TsaE is a bacterial protein required for the synthesis of threonylcarbamoyladenosine, a tRNA modification. The target here was the Synergistales protein, possibly a single domain of it. The site addressed by the binder, an antibody Fv, combined strands bearing aromatic side chains with loops and helices rich in acidic residues.

Target sequence: MNKPLPESAPICVVHSRSEEETWRLGALLSKKLSDGITILLFGGLGVGKTAFVRGFCEALGFLRVRSPSFTLVNRYRAGEREIIHSDLYRLEEGDIDDLDLQGEETGKSVLFIEWAERTHFFSDRALIAVHIAAPDMLNHPERRTFEFYAKNPEGRKVLSPLKKIIEEEFPL

Starting Fv: VH: QVQLQESGPGLVKPSQTLSLTCSFSGFSATSSLFRVGWIRQPSGKGLEWLAHINYEDRKFYNPSLKSRLTISKDTSKNQVSLKITSVTAADTAVYFCAHINVWGWYFDYWGQGTLVTVSS VL: DIQMTQSTSSLSASVGDRVTITCRASQSIKKYLNWYQQKPGKAVKLLIYYANNLYSGVPSRFSGSGSGTDYTLTISSLQQEDFATYFCQQYRKGRFTFGQGTKLEIK

This is the structural model for those sequences.
Amino acid sequence: MNKPLPESAPICVVHSRSEEETWRLGALLSKKLSDGITILLFGGLGVGKTAFVRGFCEALGFLRVRSPSFTLVNRYRAGEREIIHSDLYRLEEGDIDDLDLQGEETGKSVLFIEWAERTHFFSDRALIAVHIAAPDMLNHPERRTFEFYAKNPEGRKVLSPLKKIIEEEFPL
Amino acid sequence: QVQLQESGPGLVKPSQTLSLTCSFSGFSATSSLFRVGWIRQPSGKGLEWLAHINYEDRKFYNPSLKSRLTISKDTSKNQVSLKITSVTAADTAVYFCAHINVWGWYFDYWGQGTLVTVSS
Amino acid sequence: DIQMTQSTSSLSASVGDRVTITCRASQSIKKYLNWYQQKPGKAVKLLIYYANNLYSGVPSRFSGSGSGTDYTLTISSLQQEDFATYFCQQYRKGRFTFGQGTKLEIK
Repeated sequence: MNKPLPESAPICVVHSRSEEETWRLGALLSKKLSDGITILLFGGLGVGKTAFVRGFCEALGFLRVRSPSFTLVNRYRAGEREIIHSDLYRLEEGDIDDLDLQGEETGKSVLFIEWAERTHFFSDRALIAVHIAAPDMLNHPERRTFEFYAKNPEGRKVLSPLKKIIEEEFPL
Repeated sequence: QVQLQESGPGLVKPSQTLSLTCSFSGFSATSSLFRVGWIRQPSGKGLEWLAHINYEDRKFYNPSLKSRLTISKDTSKNQVSLKITSVTAADTAVYFCAHINVWGWYFDYWGQGTLVTVSS
Repeated sequence: DIQMTQSTSSLSASVGDRVTITCRASQSIKKYLNWYQQKPGKAVKLLIYYANNLYSGVPSRFSGSGSGTDYTLTISSLQQEDFATYFCQQYRKGRFTFGQGTKLEIK
């Protein structure tokens, strides 16, 4: 008789119909999310994680977002904000501490972690998770679903007010 | 309605290979959220993590036992298997399979466990 | 590997008591620590994750605290159903080690 955790249920679900809509979702979040947040990105290869991060960064004026799959961590200053972008694709699960990603949670930085299913990362500041999937590869290979989860109370405080805003911008 | 159930041989002779199977339901082996692991508990002792496997078939082993362990999955059967080679009496334990929540890396659903005794 | 020590293997207390169970890591684990409850014949249950977050459906009398190497599980008012063995588990560096367990006996 176990119920799903409240934090294990998505706060909202977004349907993206193109890479442009995925970019636009990232851009919306850059304008609406508070700083001082970590965003965990889950989903398989090519699902759209980097496009989402690029939308976020480019909406803030940062024009040269590159995948950190070889550098493991890229650090950008976009306007008044600092963005740290990490990709765990090449790491063994025991290697996360070598990156000291909790140490990157300084001040008002925004930390993106791609391939988050490969890490045990957790923190006390606002923490949210985004699960990206392709719901219909046979008929609509360009479509994606984005499930947004709060991983801790501070993440819920940041994400819950955005549900209605996101749903208005991305109607079913 | 997440459920996991272990099955194993009950009794294994020293030096043989112990084979265990975890059958699960209520979640998919093809989901990017899939992660299942094996934990054992010798009688009257604590818990020891052995291995886990994710949806990409990436495999993770306890370093002290790695040379003797093989974890695998069969997505069509919703099963995860563990083999332990060259068993000794020290491998006598209750063996559990458990779901690992990828959002926080905790074991949120456990099987009931299966006892394996290594004895000549 | 990071070793987890629960220095008390058995603890007796009465219903209504405040009980504290401790767990020490051999090196800092940065709050990457969970607490579990094990009862005979029952599935193991998660209680606390990331040192101090209460898992959904777990009674609010359970709480966790600690940082670095020293962590505690507290039961603020012990109930009869809390008779069980309690394990801490670290997961820093992607490896899982458990404490030896503390058996809580209710008088």

All structures and effects on binding were predicted by a model, and none was measured. Binder residues are labelled heavy or light and numbered sequentially along each chain, without an antibody numbering scheme. Each candidate was built on, and compared with, the best design up to that point, termed the working design.

The first candidate combined heavy Trp105→Phe, light Tyr32→Lys and light Gly94→Ser, and gave a large predicted loss. In the starting design, heavy Trp105 had hydrogen-bonded to the backbone of target Thr119 and rested against Glu93, Thr119 and His120. Light Tyr32 had bonded to target Gln102 and covered the loop from His120 to Phe122, whereas light Gly94 only grazed His120. Phenylalanine lacks the indole hydrogen-bond donor and lysine offers no aromatic face, so either might have loosened the hold on this loop. However, the model could not place the candidate reliably, and no single replacement could be blamed.

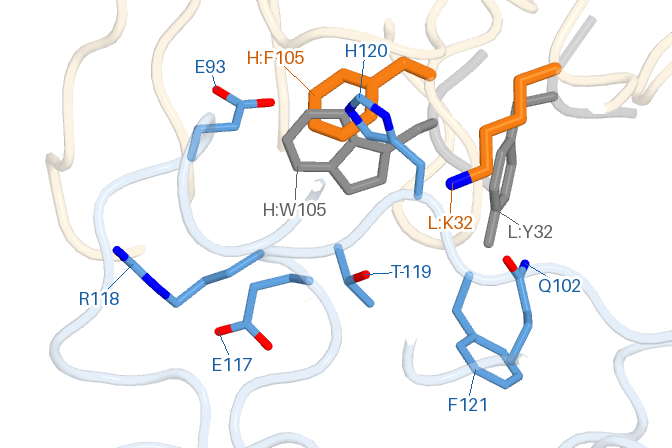
Heavy Trp105→Phe and light Tyr32→Lys near target Gln102, Thr119 and His120, with old side chains in gray, new ones in orange and target residues in blue. The close-ups each come from a single predicted structure, whose polar contacts are dashed; the text follows the consensus of the predictions, so the two can differ.

With heavy Trp103→Leu in CDR-H3, computed binding went up, and this candidate became the working design. The tryptophan had spread across target Phe42, Ala129, His131, Tyr149 and Lys151. Leucine gave up Ala129 and His131 but kept the others, along with the hydrogen bond from its backbone to Lys151. Nearby, heavy Ser32 gained a bond to the backbone of target Gly43. A smaller hydrophobic side chain may have let the heavy chain settle more comfortably against the strands.

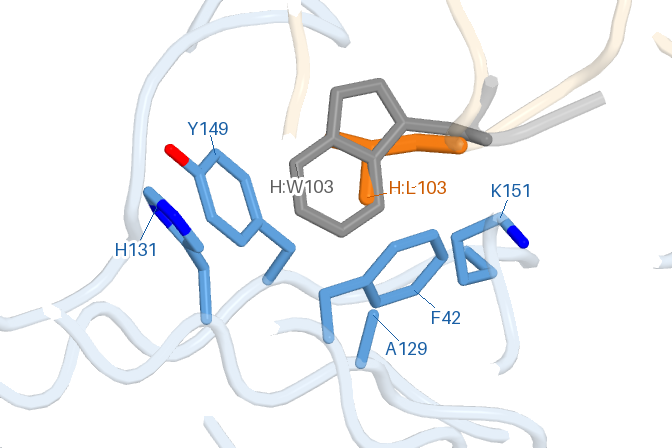
Heavy Trp103→Leu beside target Phe42, Ala129, His131, Tyr149 and Lys151.

Heavy Ser32→Ala in CDR-H1 brought a predicted gain and was carried forward. The serine had hydrogen-bonded to target His131 and the Gly43 backbone, while alanine simply lay against Gly43. The contacts alone did not explain the gain, although a partly buried hydroxyl can cost more in lost hydration than its bonds repay.

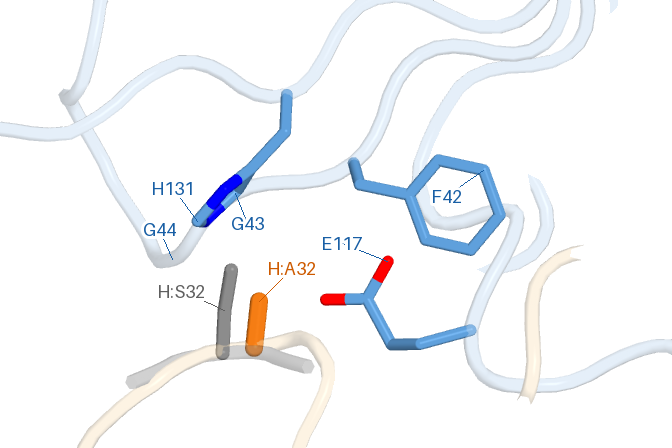
Heavy Ser32→Ala with target Phe42, Gly43 and His131.

A candidate carrying heavy Glu56→Ile, light Tyr32→Lys and light Arg92→Thr was far less likely to bind, by the model. It removed the side chains behind two salt bridges, heavy Glu56 with target Arg118 and light Arg92 with target Asp97, as well as the tyrosine that bonded to target Gln102. No dependable arrangement of the complex emerged. Light Tyr32→Lys had now appeared in two such candidates, which cast suspicion on it without isolating its effect.

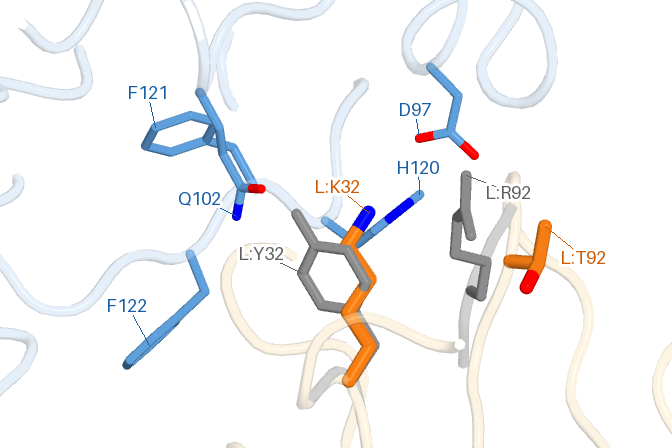
Light Tyr32→Lys and light Arg92→Thr, laid onto the earlier design's pose, near target Asp97, Gln102 and His120.

Together, light Ser56→Thr, Arg92→Thr and Gly94→Ser were predicted to stabilize the complex, and all three entered the working design. Light Thr56, in CDR-L2, kept the serine's contact with target Pro6 and its backbone bond to Glu7, and added a further hydrogen bond to Glu7. In CDR-L3, light Thr92 surrendered the salt bridge to target Asp97, and both it and light Ser94 only brushed the target. The new bond was a plausible source of the gain, but the replacements were not tested separately. The lost salt bridge was evidently dispensable in this combination.

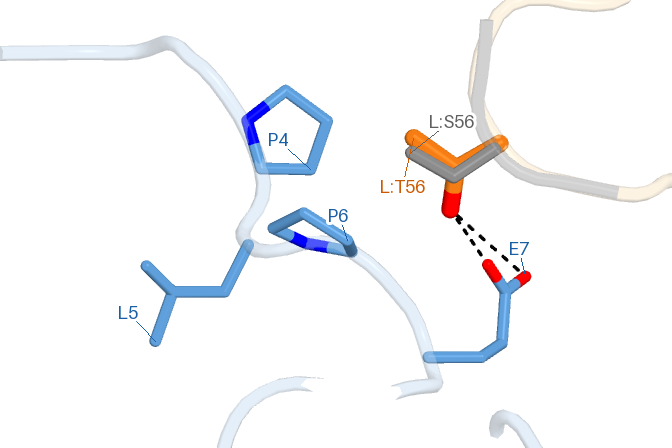
Light Ser56→Thr alongside target Pro4, Leu5, Pro6 and Glu7.

Light Lys93→Arg left computed binding about the same and was not retained. Arginine lay against target Asp97 as lysine had, and its backbone formed a hydrogen bond to target His120. Either long, positively charged side chain appeared to suit this acidic neighbor, and the added bond brought no evident benefit.

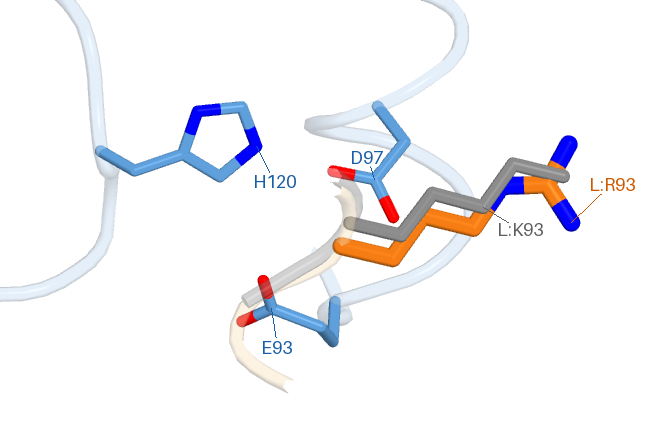
Light Lys93→Arg near target Glu93, Asp97 and His120.

Heavy Leu103→Gln produced a large predicted loss. Glutamine hydrogen-bonded to target His131 and Lys151 and still touched Phe42, but it no longer met Tyr149. The Fv also shifted: heavy Phe27 and His99 reached target Leu5, while light Thr56 lost its hold on target Pro6 and Glu7. A polar amide seemed poorly matched to this largely aromatic patch, where leucine had fared better than either glutamine or the bulkier tryptophan.

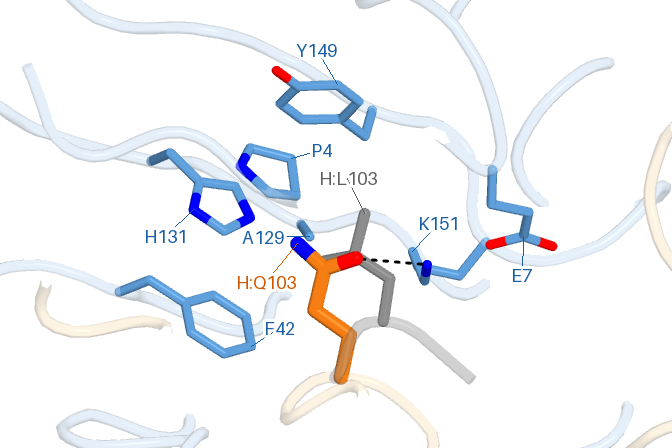
Heavy Leu103→Gln among target Phe42, His131, Tyr149 and Lys151.

When heavy Glu56→Tyr was introduced in CDR-H2, computed binding fell sharply. The salt bridge to target Arg118 gave way to contacts with Trp115 and Glu117, including a hydrogen bond to the latter. At the same time, heavy Tyr55 lost its own interactions with target Glu117, and heavy Ala32 left target Gly43. The new ring thus appeared to displace its neighbor while sacrificing a complementary charge, and a salt bridge gained between heavy Arg58 and target Glu93 did not compensate.

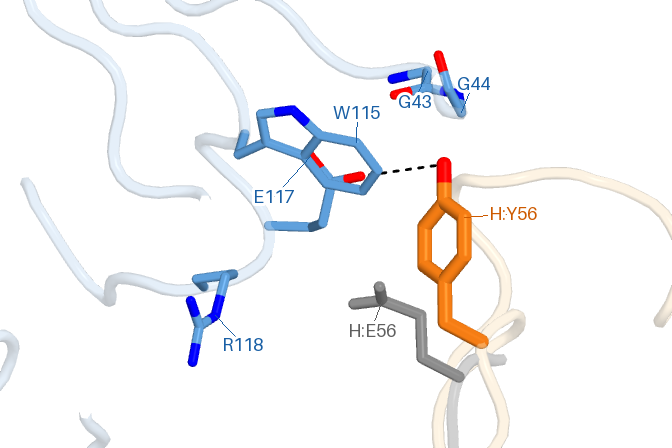
Heavy Glu56→Tyr with target Trp115, Glu117 and Arg118.

The combination of heavy Tyr55→Leu, heavy Phe60→Tyr and light Tyr91→Phe was predicted to destabilize the complex severely. Heavy Tyr55 had leaned on target Glu117 and bonded to it, whereas leucine found no stable partner. Heavy Glu56 also lost its bridge to target Arg118 and sat near the like charge of Glu117. The other replacements looked milder, since heavy Tyr60 added a hydrogen bond to its contact with target Glu93 and light Phe91 stayed against target His120. Disruption around heavy position 55 was therefore the likeliest explanation, though an unproven one.

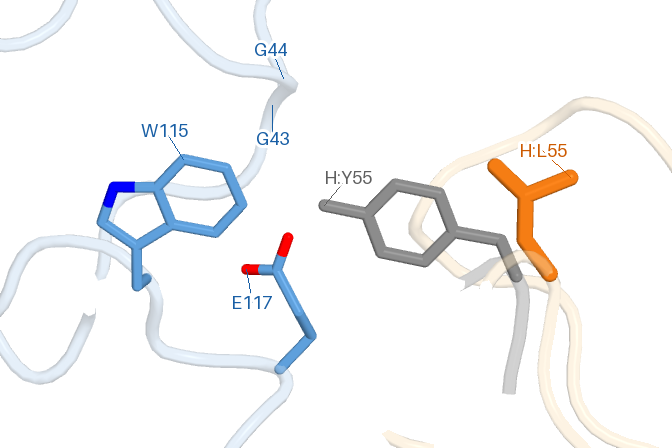
Heavy Tyr55→Leu near target Gly43, Gly44, Trp115 and Glu117.

Light Ser94→Thr made no appreciable difference to predicted binding, so serine stayed. Serine had made glancing contact with target Asp97 and His120, and threonine did likewise with Glu93, Arg118 and His120. The position apparently had room for an extra methyl group but little use for it.

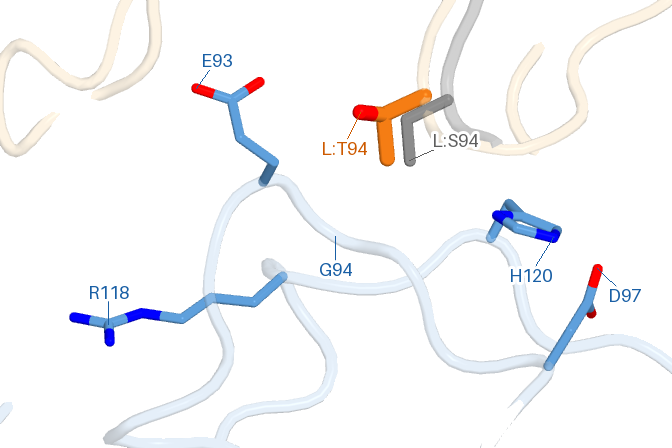
Light Ser94→Thr beside target Glu93, Asp97, Arg118 and His120.

The light Thr92→Ser candidate was, by the model, about as likely to bind as the working design, which was kept. Both side chains only skimmed target His120. Elsewhere, heavy Arg58 gained a salt bridge with target Glu93 and light Ser94 a hydrogen bond with target His120, another case in which added polar contacts did not yield a better design.

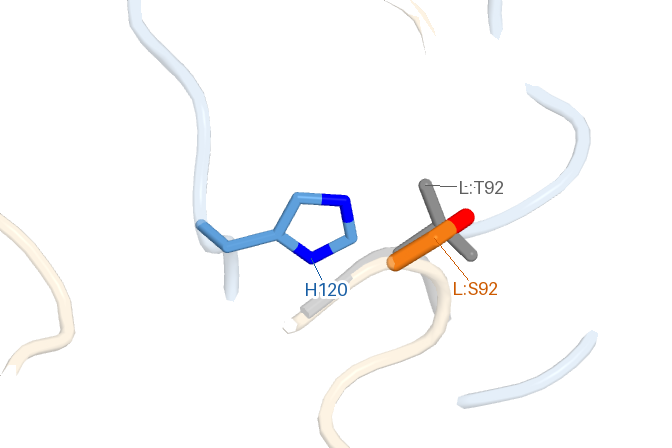
Light Thr92→Ser next to target His120.

Heavy Tyr106→Phe was essentially neutral in the prediction and was not adopted. The tyrosine had made only marginal contact with target Glu7, and phenylalanine made none consistently. Despite its place in CDR-H3, the hydroxyl seemed to contribute little to the interface.

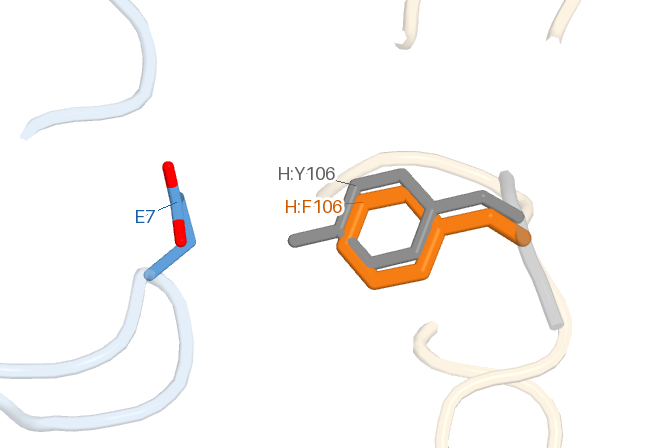
Heavy Tyr106→Phe and target Glu7.

Light Lys31→Glu, a charge reversal in CDR-L1, sent computed binding steeply down. Lysine had formed a salt bridge with target Asp124, whereas glutamate held no lasting contact. The effect extended to light Tyr49, which parted from target Phe122, and to light Tyr50, which lost both target Ser123 and its bond to the Phe122 backbone. Repulsion between the two carboxylates probably eased this part of the light chain away from the target loop.

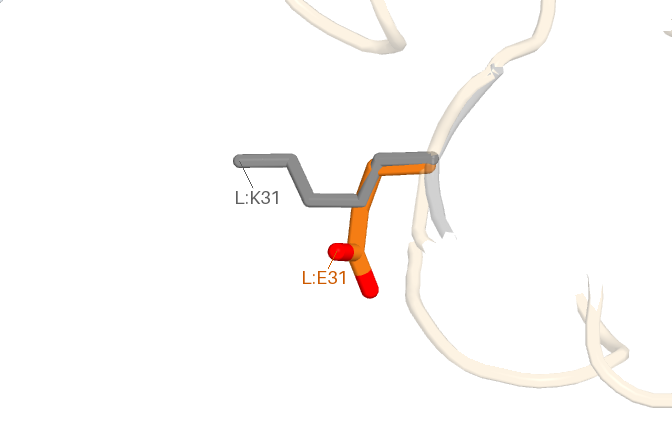
Light Lys31→Glu, with the old binder laid onto the new pose and no target residue close enough to be drawn.

With light Tyr50→Ser in CDR-L2, the model judged the Fv much less likely to bind. The tyrosine had rested on target Phe122 and Ser123 while hydrogen-bonding to Gln102 and the Phe122 backbone. Serine retained a hydroxyl but was presumably too short to reach these partners, and it made no persistent contact. Also lost were the bridge from light Lys31 to target Asp124, the contact of light Tyr49 with target Phe122, and the bond from heavy Arg35 to the backbone of target Glu117. Light Lys31 and Tyr50 seemed to support each other, since replacing either disturbed the other's contacts.

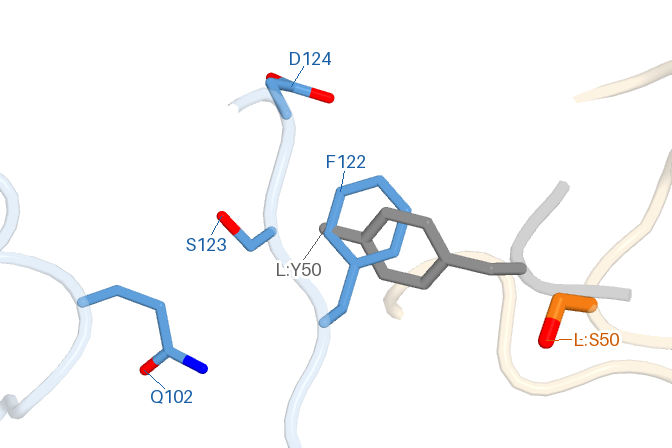
Light Tyr50→Ser with target Gln102, Phe122, Ser123 and Asp124.

Heavy Ser31→Asn, heavy Leu33→Thr and light Lys30→Gln jointly caused a large predicted loss. Heavy Leu33 had nestled against target Phe42 and His131, but threonine only grazed Pro4 and His131. The other two positions were peripheral both before and after. The Fv shifted, and the light chain lost contacts with target Pro6, Glu7 and the Phe122 backbone. Loss of hydrophobic cover over Phe42 was a reasonable explanation, but could not be separated from the accompanying replacements.

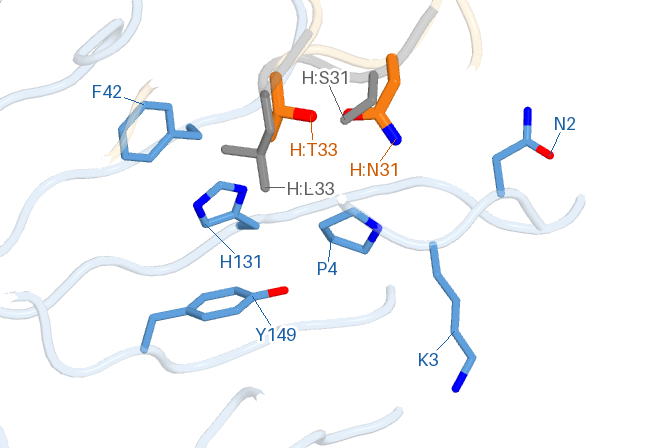
Heavy Leu33→Thr and heavy Ser31→Asn near target Asn2, Lys3, Pro4, Phe42 and His131.

The best design overall was the fifth candidate, which carried heavy Ser32→Ala and Trp103→Leu together with light Ser56→Thr, Arg92→Thr and Gly94→Ser. It represented a large predicted gain over the start, and its interface was modelled with confidence.

Final Fv: VH: QVQLQESGPGLVKPSQTLSLTCSFSGFSATSALFRVGWIRQPSGKGLEWLAHINYEDRKFYNPSLKSRLTISKDTSKNQVSLKITSVTAADTAVYFCAHINVLGWYFDYWGQGTLVTVSS VL: DIQMTQSTSSLSASVGDRVTITCRASQSIKKYLNWYQQKPGKAVKLLIYYANNLYTGVPSRFSGSGSGTDYTLTISSLQQEDFATYFCQQYTKSRFTFGQGTKLEIK

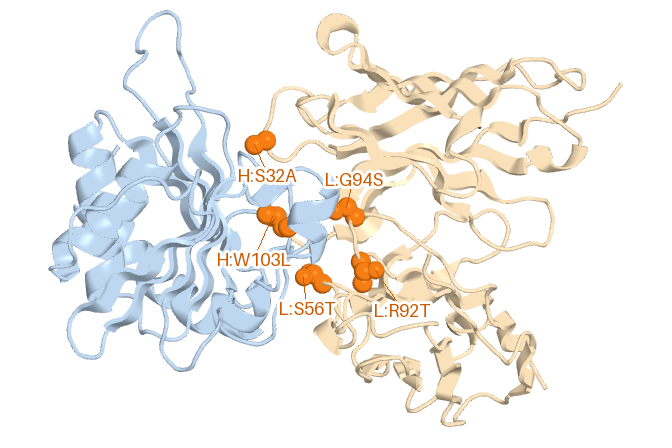
The whole final complex, with the target in pale blue, the binder in pale orange and side chains that differ from the start as orange spheres.

Taken together, the predictions favored moderately sized hydrophobic side chains over the target's strands. Leucine was the best residue tried at heavy 103, against target Phe42 and Tyr149, with heavy Leu33 sharing Phe42 and a small alanine at heavy 32 beside target Gly43. Along the target loop from Thr119 to Ser123, they favored aromatic residues able to hydrogen-bond, most clearly light Tyr50 and, on the evidence of combined replacements, light Tyr32 and heavy Trp105. Heavy Tyr55 appeared to serve similarly at target Glu117. The preferred charges were a positive residue at light 31 facing target Asp124 and a negative one at heavy 56 facing target Arg118, while threonine at light 56 may have helped secure target Glu7.

Light positions 92 to 94 and heavy 106 tolerated conservative replacements. The predictions argued against placing polar side chains on the aromatic patch, shortening the tyrosines that engaged the target, setting an acid opposite target Asp124, or trading the salt bridge to target Arg118 for a bulky ring, even where such changes offered new hydrogen bonds.